# Editing a minibinder against a C_GCAxxG_C_C family protein

The target was a C_GCAxxG_C_C family protein from Eubacteriales.

Target sequence: MSAIKAKNNYIGVNGSRMNCAQAVLSAFKEKYNIQDDLVERFRNYGGGRAPDGLCGAYYAVKYILSNYDKERVAELEKYFLENAGALQCSNIRGLKKLSCVGCVEKSSEFLEKHG

Starting binder sequence: GSSPEDEKEMKELLEKLKAKFPEAYEDAMKAKSLDELDKILQKWYHKSQKTEKKKEFAKIYTEMIDVMAAMMGDG

All structures here were computed, and the binding outcomes are predictions drawn from them, not measurements.

## Trial 1: D to K at position 66

Changing D to K at binder position 66 was predicted to weaken binding greatly. From helix 4, D66 had hydrogen-bonded to target Y10 and the backbone of target C100, while also resting against C100. Lysine is longer, positive and unable to accept hydrogen bonds, which may explain why the variant could not be placed reliably. The starting design remained the current lead.

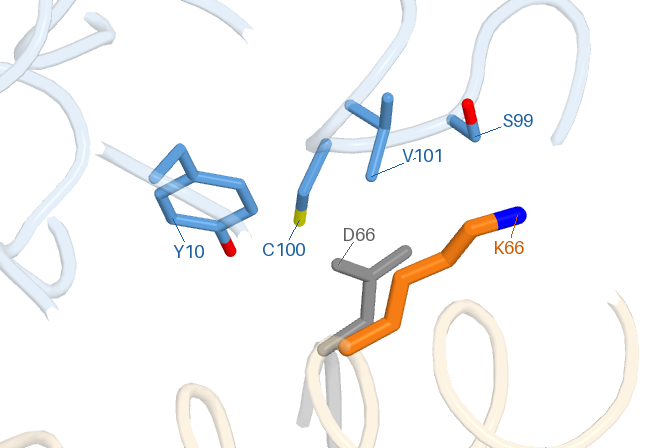
D to K at position 66 near target Y10 and C100, with the old side chain in gray, the new one in orange and target residues in blue. Throughout, dashed lines are the polar contacts of just the one model drawn; only those that persist from model to model count as bonds in the text.

## Trial 2: G to N at position 75

The edit from G to N at position 75 was predicted to be neutral and was not kept. The binder's terminal glycine had only brushed several target residues, including C20, G47 and C100. Asparagine merely grazed target G47, so no firm contact was gained or lost.

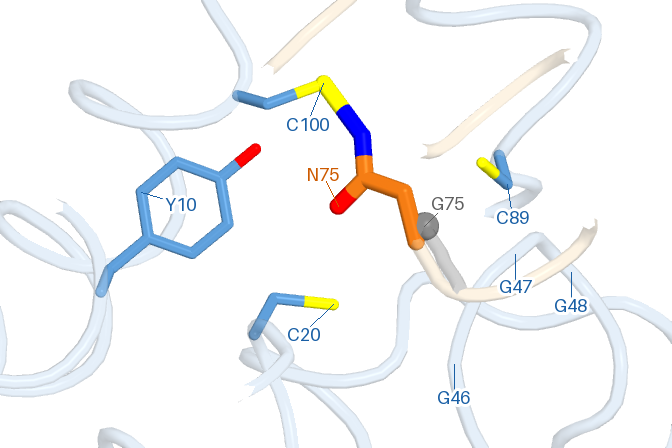
G to N at position 75, with target C20, G47, C89 and C100.

## Trial 3: Y to F at position 61

With Y changed to F at position 61, predicted affinity decreased. Y61, in binder helix 4, had lain against target I11 and hydrogen-bonded to its backbone, whereas the variant's position was uncertain. Phenylalanine lacks only the hydroxyl, suggesting that this bond mattered. Tyrosine stayed.

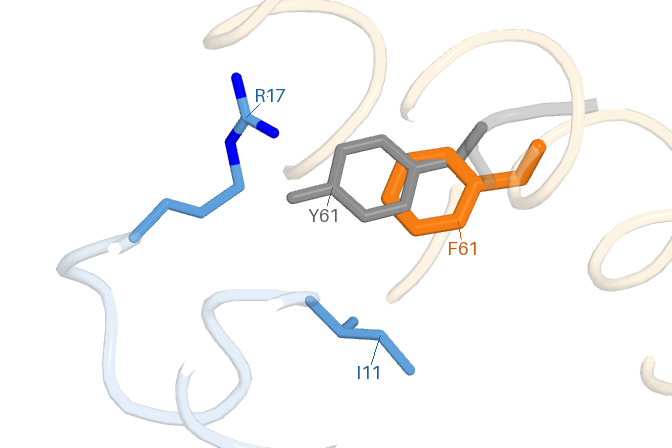
Y to F at position 61, beside target I11 and R17.

## Trial 4: H to Y at position 46

Going from H to Y at position 46 had a negative predicted effect. H46, in binder helix 3, had formed a hydrogen bond with the backbone of target G12. The variant gave no dependable complex and was dropped; perhaps tyrosine's polar group reached too far to replace histidine's.

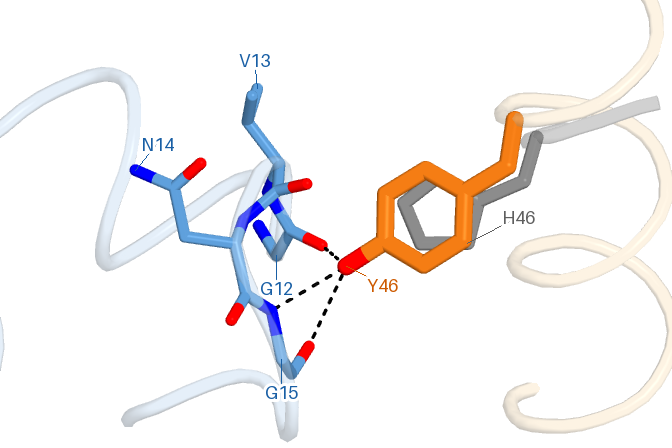
H to Y at position 46, alongside target G12 through G15.

## Trial 5: D to V at position 66

The modelled interface deteriorated sharply on changing D to V at position 66, and the edit was discarded. No reliable binding arrangement emerged. Valine's side chain cannot reproduce the hydrogen bonds to target Y10 and C100, and because it is small and uncharged, lysine's length and charge were probably not the whole problem earlier.

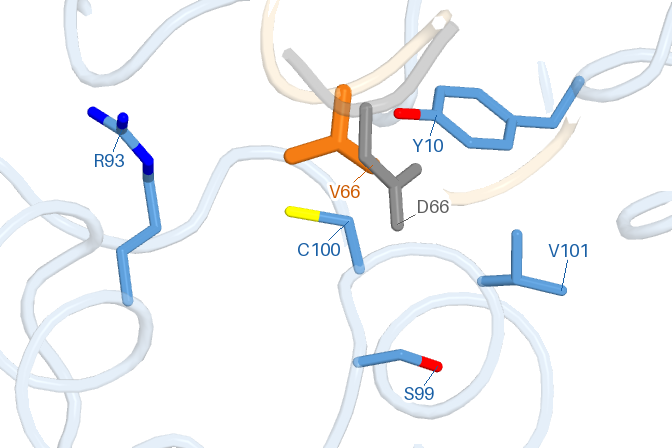
D to V at position 66, with target Y10, R93, C100 and V101.

## Trial 6: Q to Y at position 42

Editing Q to Y at position 42 was predicted to be deleterious. In binder helix 3, Q42 had hydrogen-bonded to the backbone of target G15 and leaned on target S16. The variant could not be positioned with confidence, possibly because a large, rigid ring fitted poorly against this loop. The current lead was unchanged.

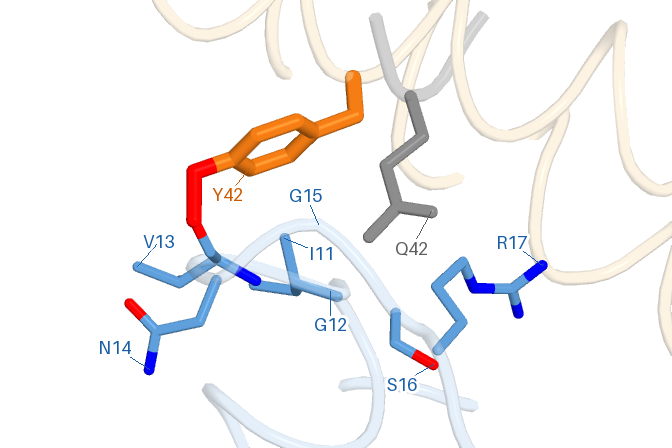
Q to Y at position 42, next to target I11 through R17.

## Trial 7: D to L at position 66

Predicted affinity decreased steeply with D changed to L at position 66. Again the binder had no trustworthy placement, and aspartate was retained. Leucine suits helices better than valine does, so the likeliest common cause was the missing carboxylate and its bonds to target Y10 and C100.

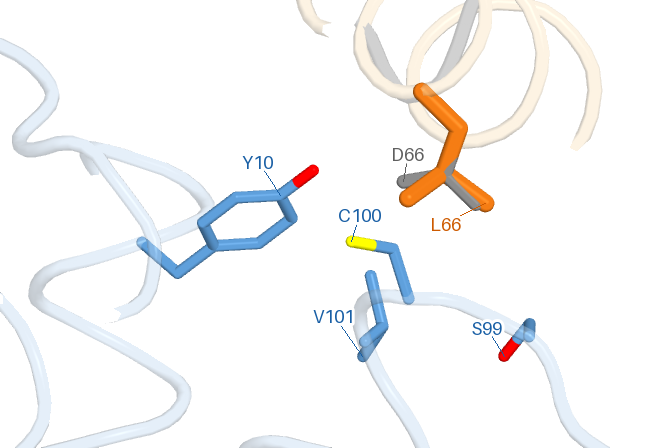
D to L at position 66, with the variant overlaid on the earlier design's pose near target Y10, C100 and V101.

## Trial 8: Q to L at position 42

Changing Q to L at position 42 was predicted to strengthen binding, and this variant became the current lead. Leucine gave up the hydrogen bond to target G15 and the contact with S16, settling against target G12 and R17 instead. Binder Y45 also lost contact with target V13. A moderately sized nonpolar side chain apparently fitted the loop well enough to outweigh those losses, which tyrosine had not managed.

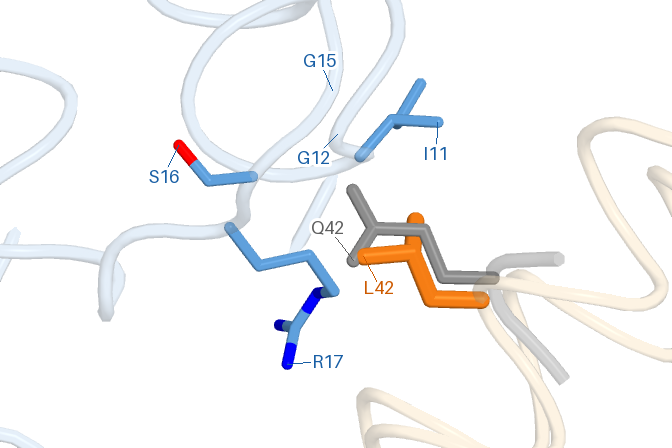
Q to L at position 42, with target G12, G15, S16 and R17.

## Trial 9: D to Y at position 38

The modelled interface improved when D was changed to Y at position 38, and the edit joined L42 in the current lead. D38, in binder helix 3, had touched target R17 and formed a salt bridge with it. Tyrosine spread across target G12, G15, S16 and R17 and hydrogen-bonded to the backbones of G12 and S16. Glycines leave the backbone exposed, which plausibly suited a flat ring.

Other contacts shifted too and may have contributed. Binder L42 moved from target G12 and R17 to V13, binder Y45 regained that same valine, and binder H46 bonded to its backbone. Binder E9 lost its salt bridge with target R93.

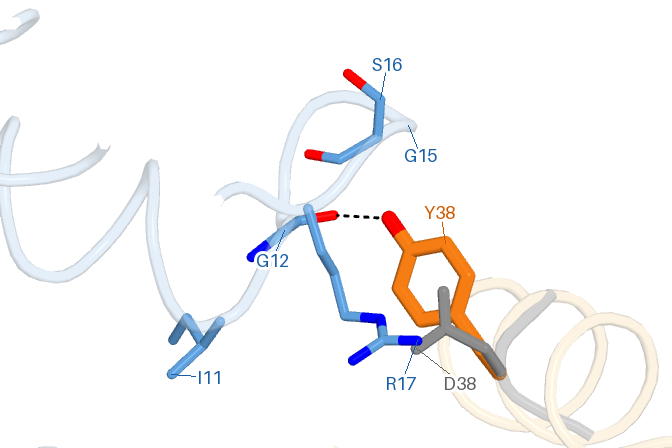
D to Y at position 38, with the old binder overlaid on the new pose near target G12, G15, S16 and R17.

## Trial 10: D to W at position 74

The predicted effect of D to W at position 74 was negative, so aspartate stayed. In the binder's terminal loop, D74 had contacted target N19 and formed a salt bridge with target R49. Tryptophan kept only the N19 contact, and binder Y38 stopped resting against target S16. The added bulk seemingly did not compensate for the lost charge pair.

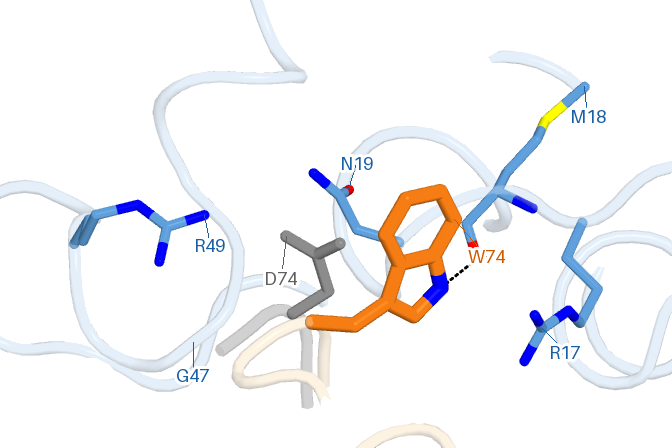
D to W at position 74, near target R17, N19 and R49.

## Trial 11: G to N at position 75

On the current lead carrying L42 and Y38, G to N at position 75 was predicted to be beneficial and was carried forward. Where glycine had only skimmed the target, N75 made a backbone-to-backbone hydrogen bond with target G47. Binder D74 gained a salt bridge with target R17, although binder Y38 lost its packing against target S16.

The same edit had been neutral in trial 2. Since the new hydrogen bond used the backbone, asparagine may have favored a tail conformation that became useful only after the helix 3 edits.

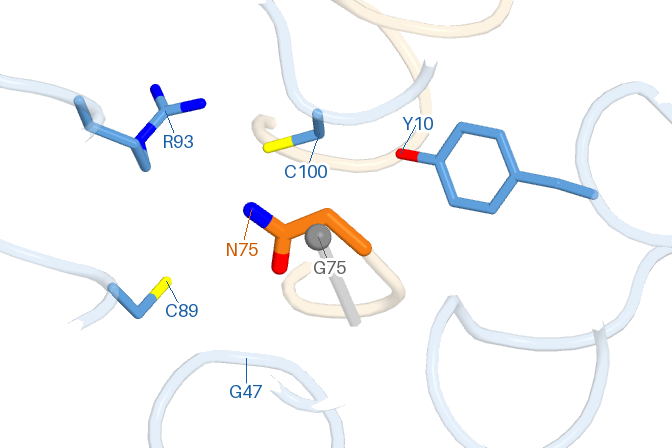
G to N at position 75, with target Y10, G47, R93 and C100.

## Trial 12: V to A at position 67

Predicted affinity hardly moved with V changed to A at position 67. Neither residue, in binder helix 4, touched the target consistently. Binder D66 gained packing against target Y10, but without an evident benefit, and the edit was left out.

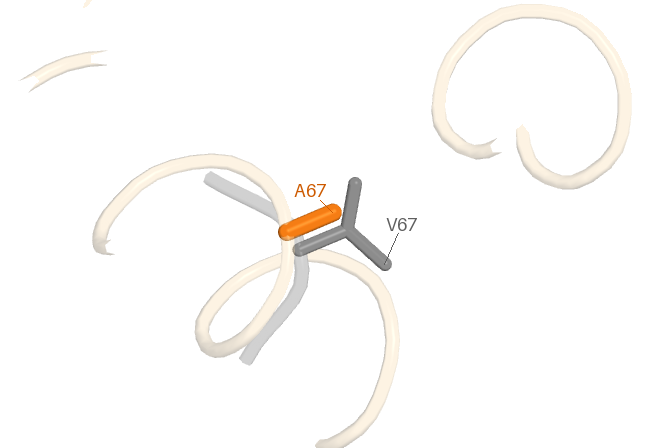
V to A at position 67, with no target residue close enough to be drawn.

## Trial 13: E to Q at position 9

The edit from E to Q at position 9 was predicted to be neutral. E9, in binder helix 1, had formed a salt bridge with target K96, while glutamine made no lasting contact. That bridge probably contributed little, as is common when water competes for charged groups. The current lead kept E9.

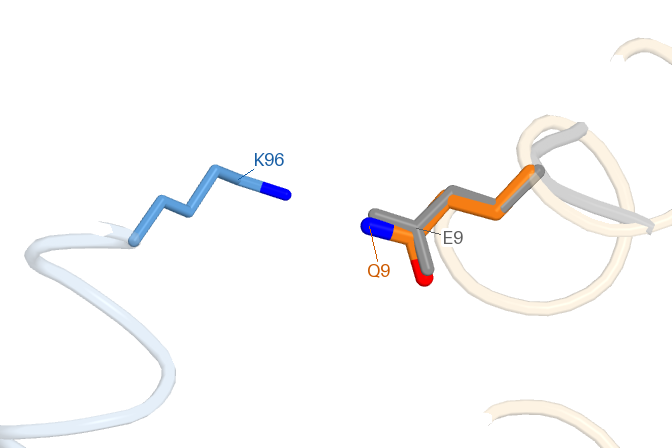
E to Q at position 9, beside target K96.

## Trial 14: K to E at position 8

Changing K to E at position 8 left predicted binding about the same and was not adopted. Neither side chain engaged the target steadily from this helix 1 position, which likely explains why reversing the charge was tolerated.

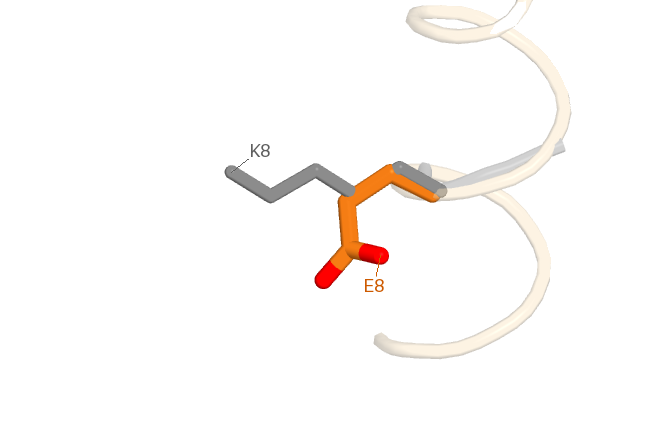
K to E at position 8, with no target residue near enough to show.

## Trial 15: Y to E at position 38

Editing Y to E at position 38 was predicted to weaken binding, and tyrosine was retained. Glutamate contacted target R17 and formed a salt bridge with it, much like the original aspartate. It lost the packing against target G12 and G15 and the backbone hydrogen bonds, though binder Y61 picked up target V13. Covering the loop appeared more valuable than pairing with its arginine.

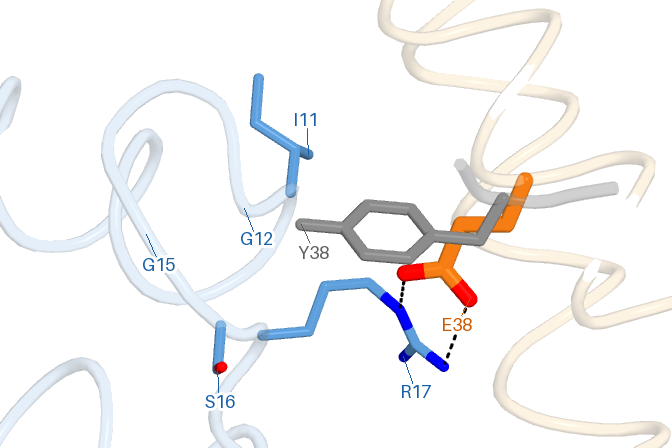
Y to E at position 38, with target G12, G15, S16 and R17.

## Trial 16: I to Y at position 65

With I changed to Y at position 65, the modelled interface deteriorated severely, and the edit was rejected. I65, in binder helix 4, had rested against target I11. Tyrosine touched target Y10, I11 and R17 and bonded to the backbone of Y10. Binder D35 and M72 also gained contacts with target R17, as did binder Y61 with target V13.

However, binder Y38 lost its contact with target G15 and its hydrogen bond to target S16. The larger side chain may have disturbed the neighboring fit, but the contacts alone do not explain so large a decline.

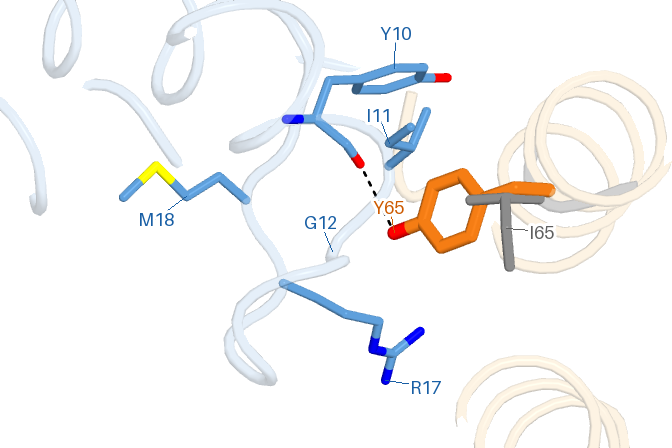
I to Y at position 65, near target Y10, I11 and R17.

## Trial 17: Y to F at position 38

The predicted effect of Y to F at position 38 was negligible, and the current lead stood. Phenylalanine lay across target G12, G15, S16 and R17 without tyrosine's hydrogen bonds. This suggested that the ring supplied most of the benefit here, unlike at binder position 61, where removing the hydroxyl had been costly.

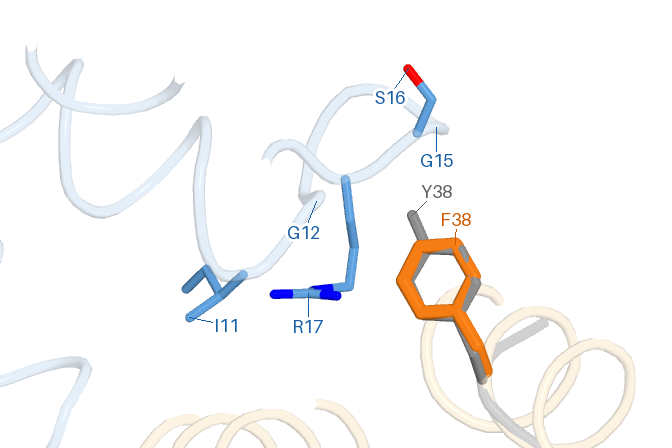
Y to F at position 38, alongside target G12, G15, S16 and R17.

## The final design and what the predictions favor

The best design overall came from trial 11 and combined Q to L at position 42, D to Y at position 38 and G to N at position 75. Its interface was modelled with confidence, and its predicted binding was far better than that of the starting design.

Final binder sequence: GSSPEDEKEMKELLEKLKAKFPEAYEDAMKAKSLDELYKILLKWYHKSQKTEKKKEFAKIYTEMIDVMAAMMGDN

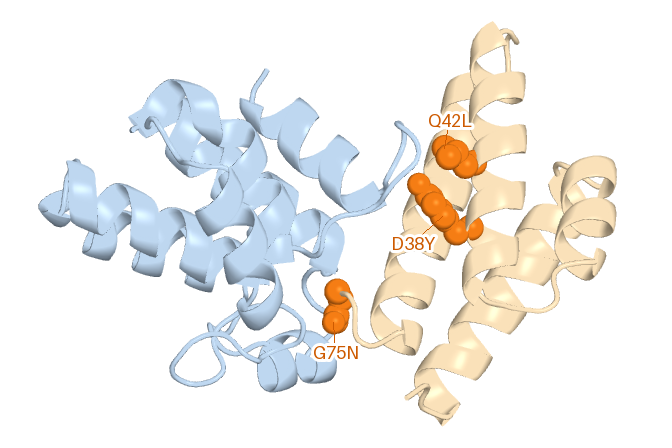
The whole final complex, with the target in pale blue, the binder in pale orange and side chains that differ from the start as orange spheres.

The predictions favor a binder whose helix 3 covers the target loop from G12 to R17, with an aromatic ring at position 38, leucine at 42 and histidine at 46. On helix 4, they favor aspartate at 66 for hydrogen bonds to target Y10 and C100, together with tyrosine at 61 and isoleucine at 65 against target I11. In the tail, they favor aspartate at 74 near the target's arginines and, with Y38 and L42 present in the binder, asparagine at 75. Binder positions 8, 9 and 67 tolerated the one edit tried at each.

The choices predicted to cost most were replacing binder D66 and putting tyrosine at 65. The predictions also argue against an acidic residue at 38, tyrosine at 42 or 46, loss of the hydroxyl at 61 and tryptophan at 74.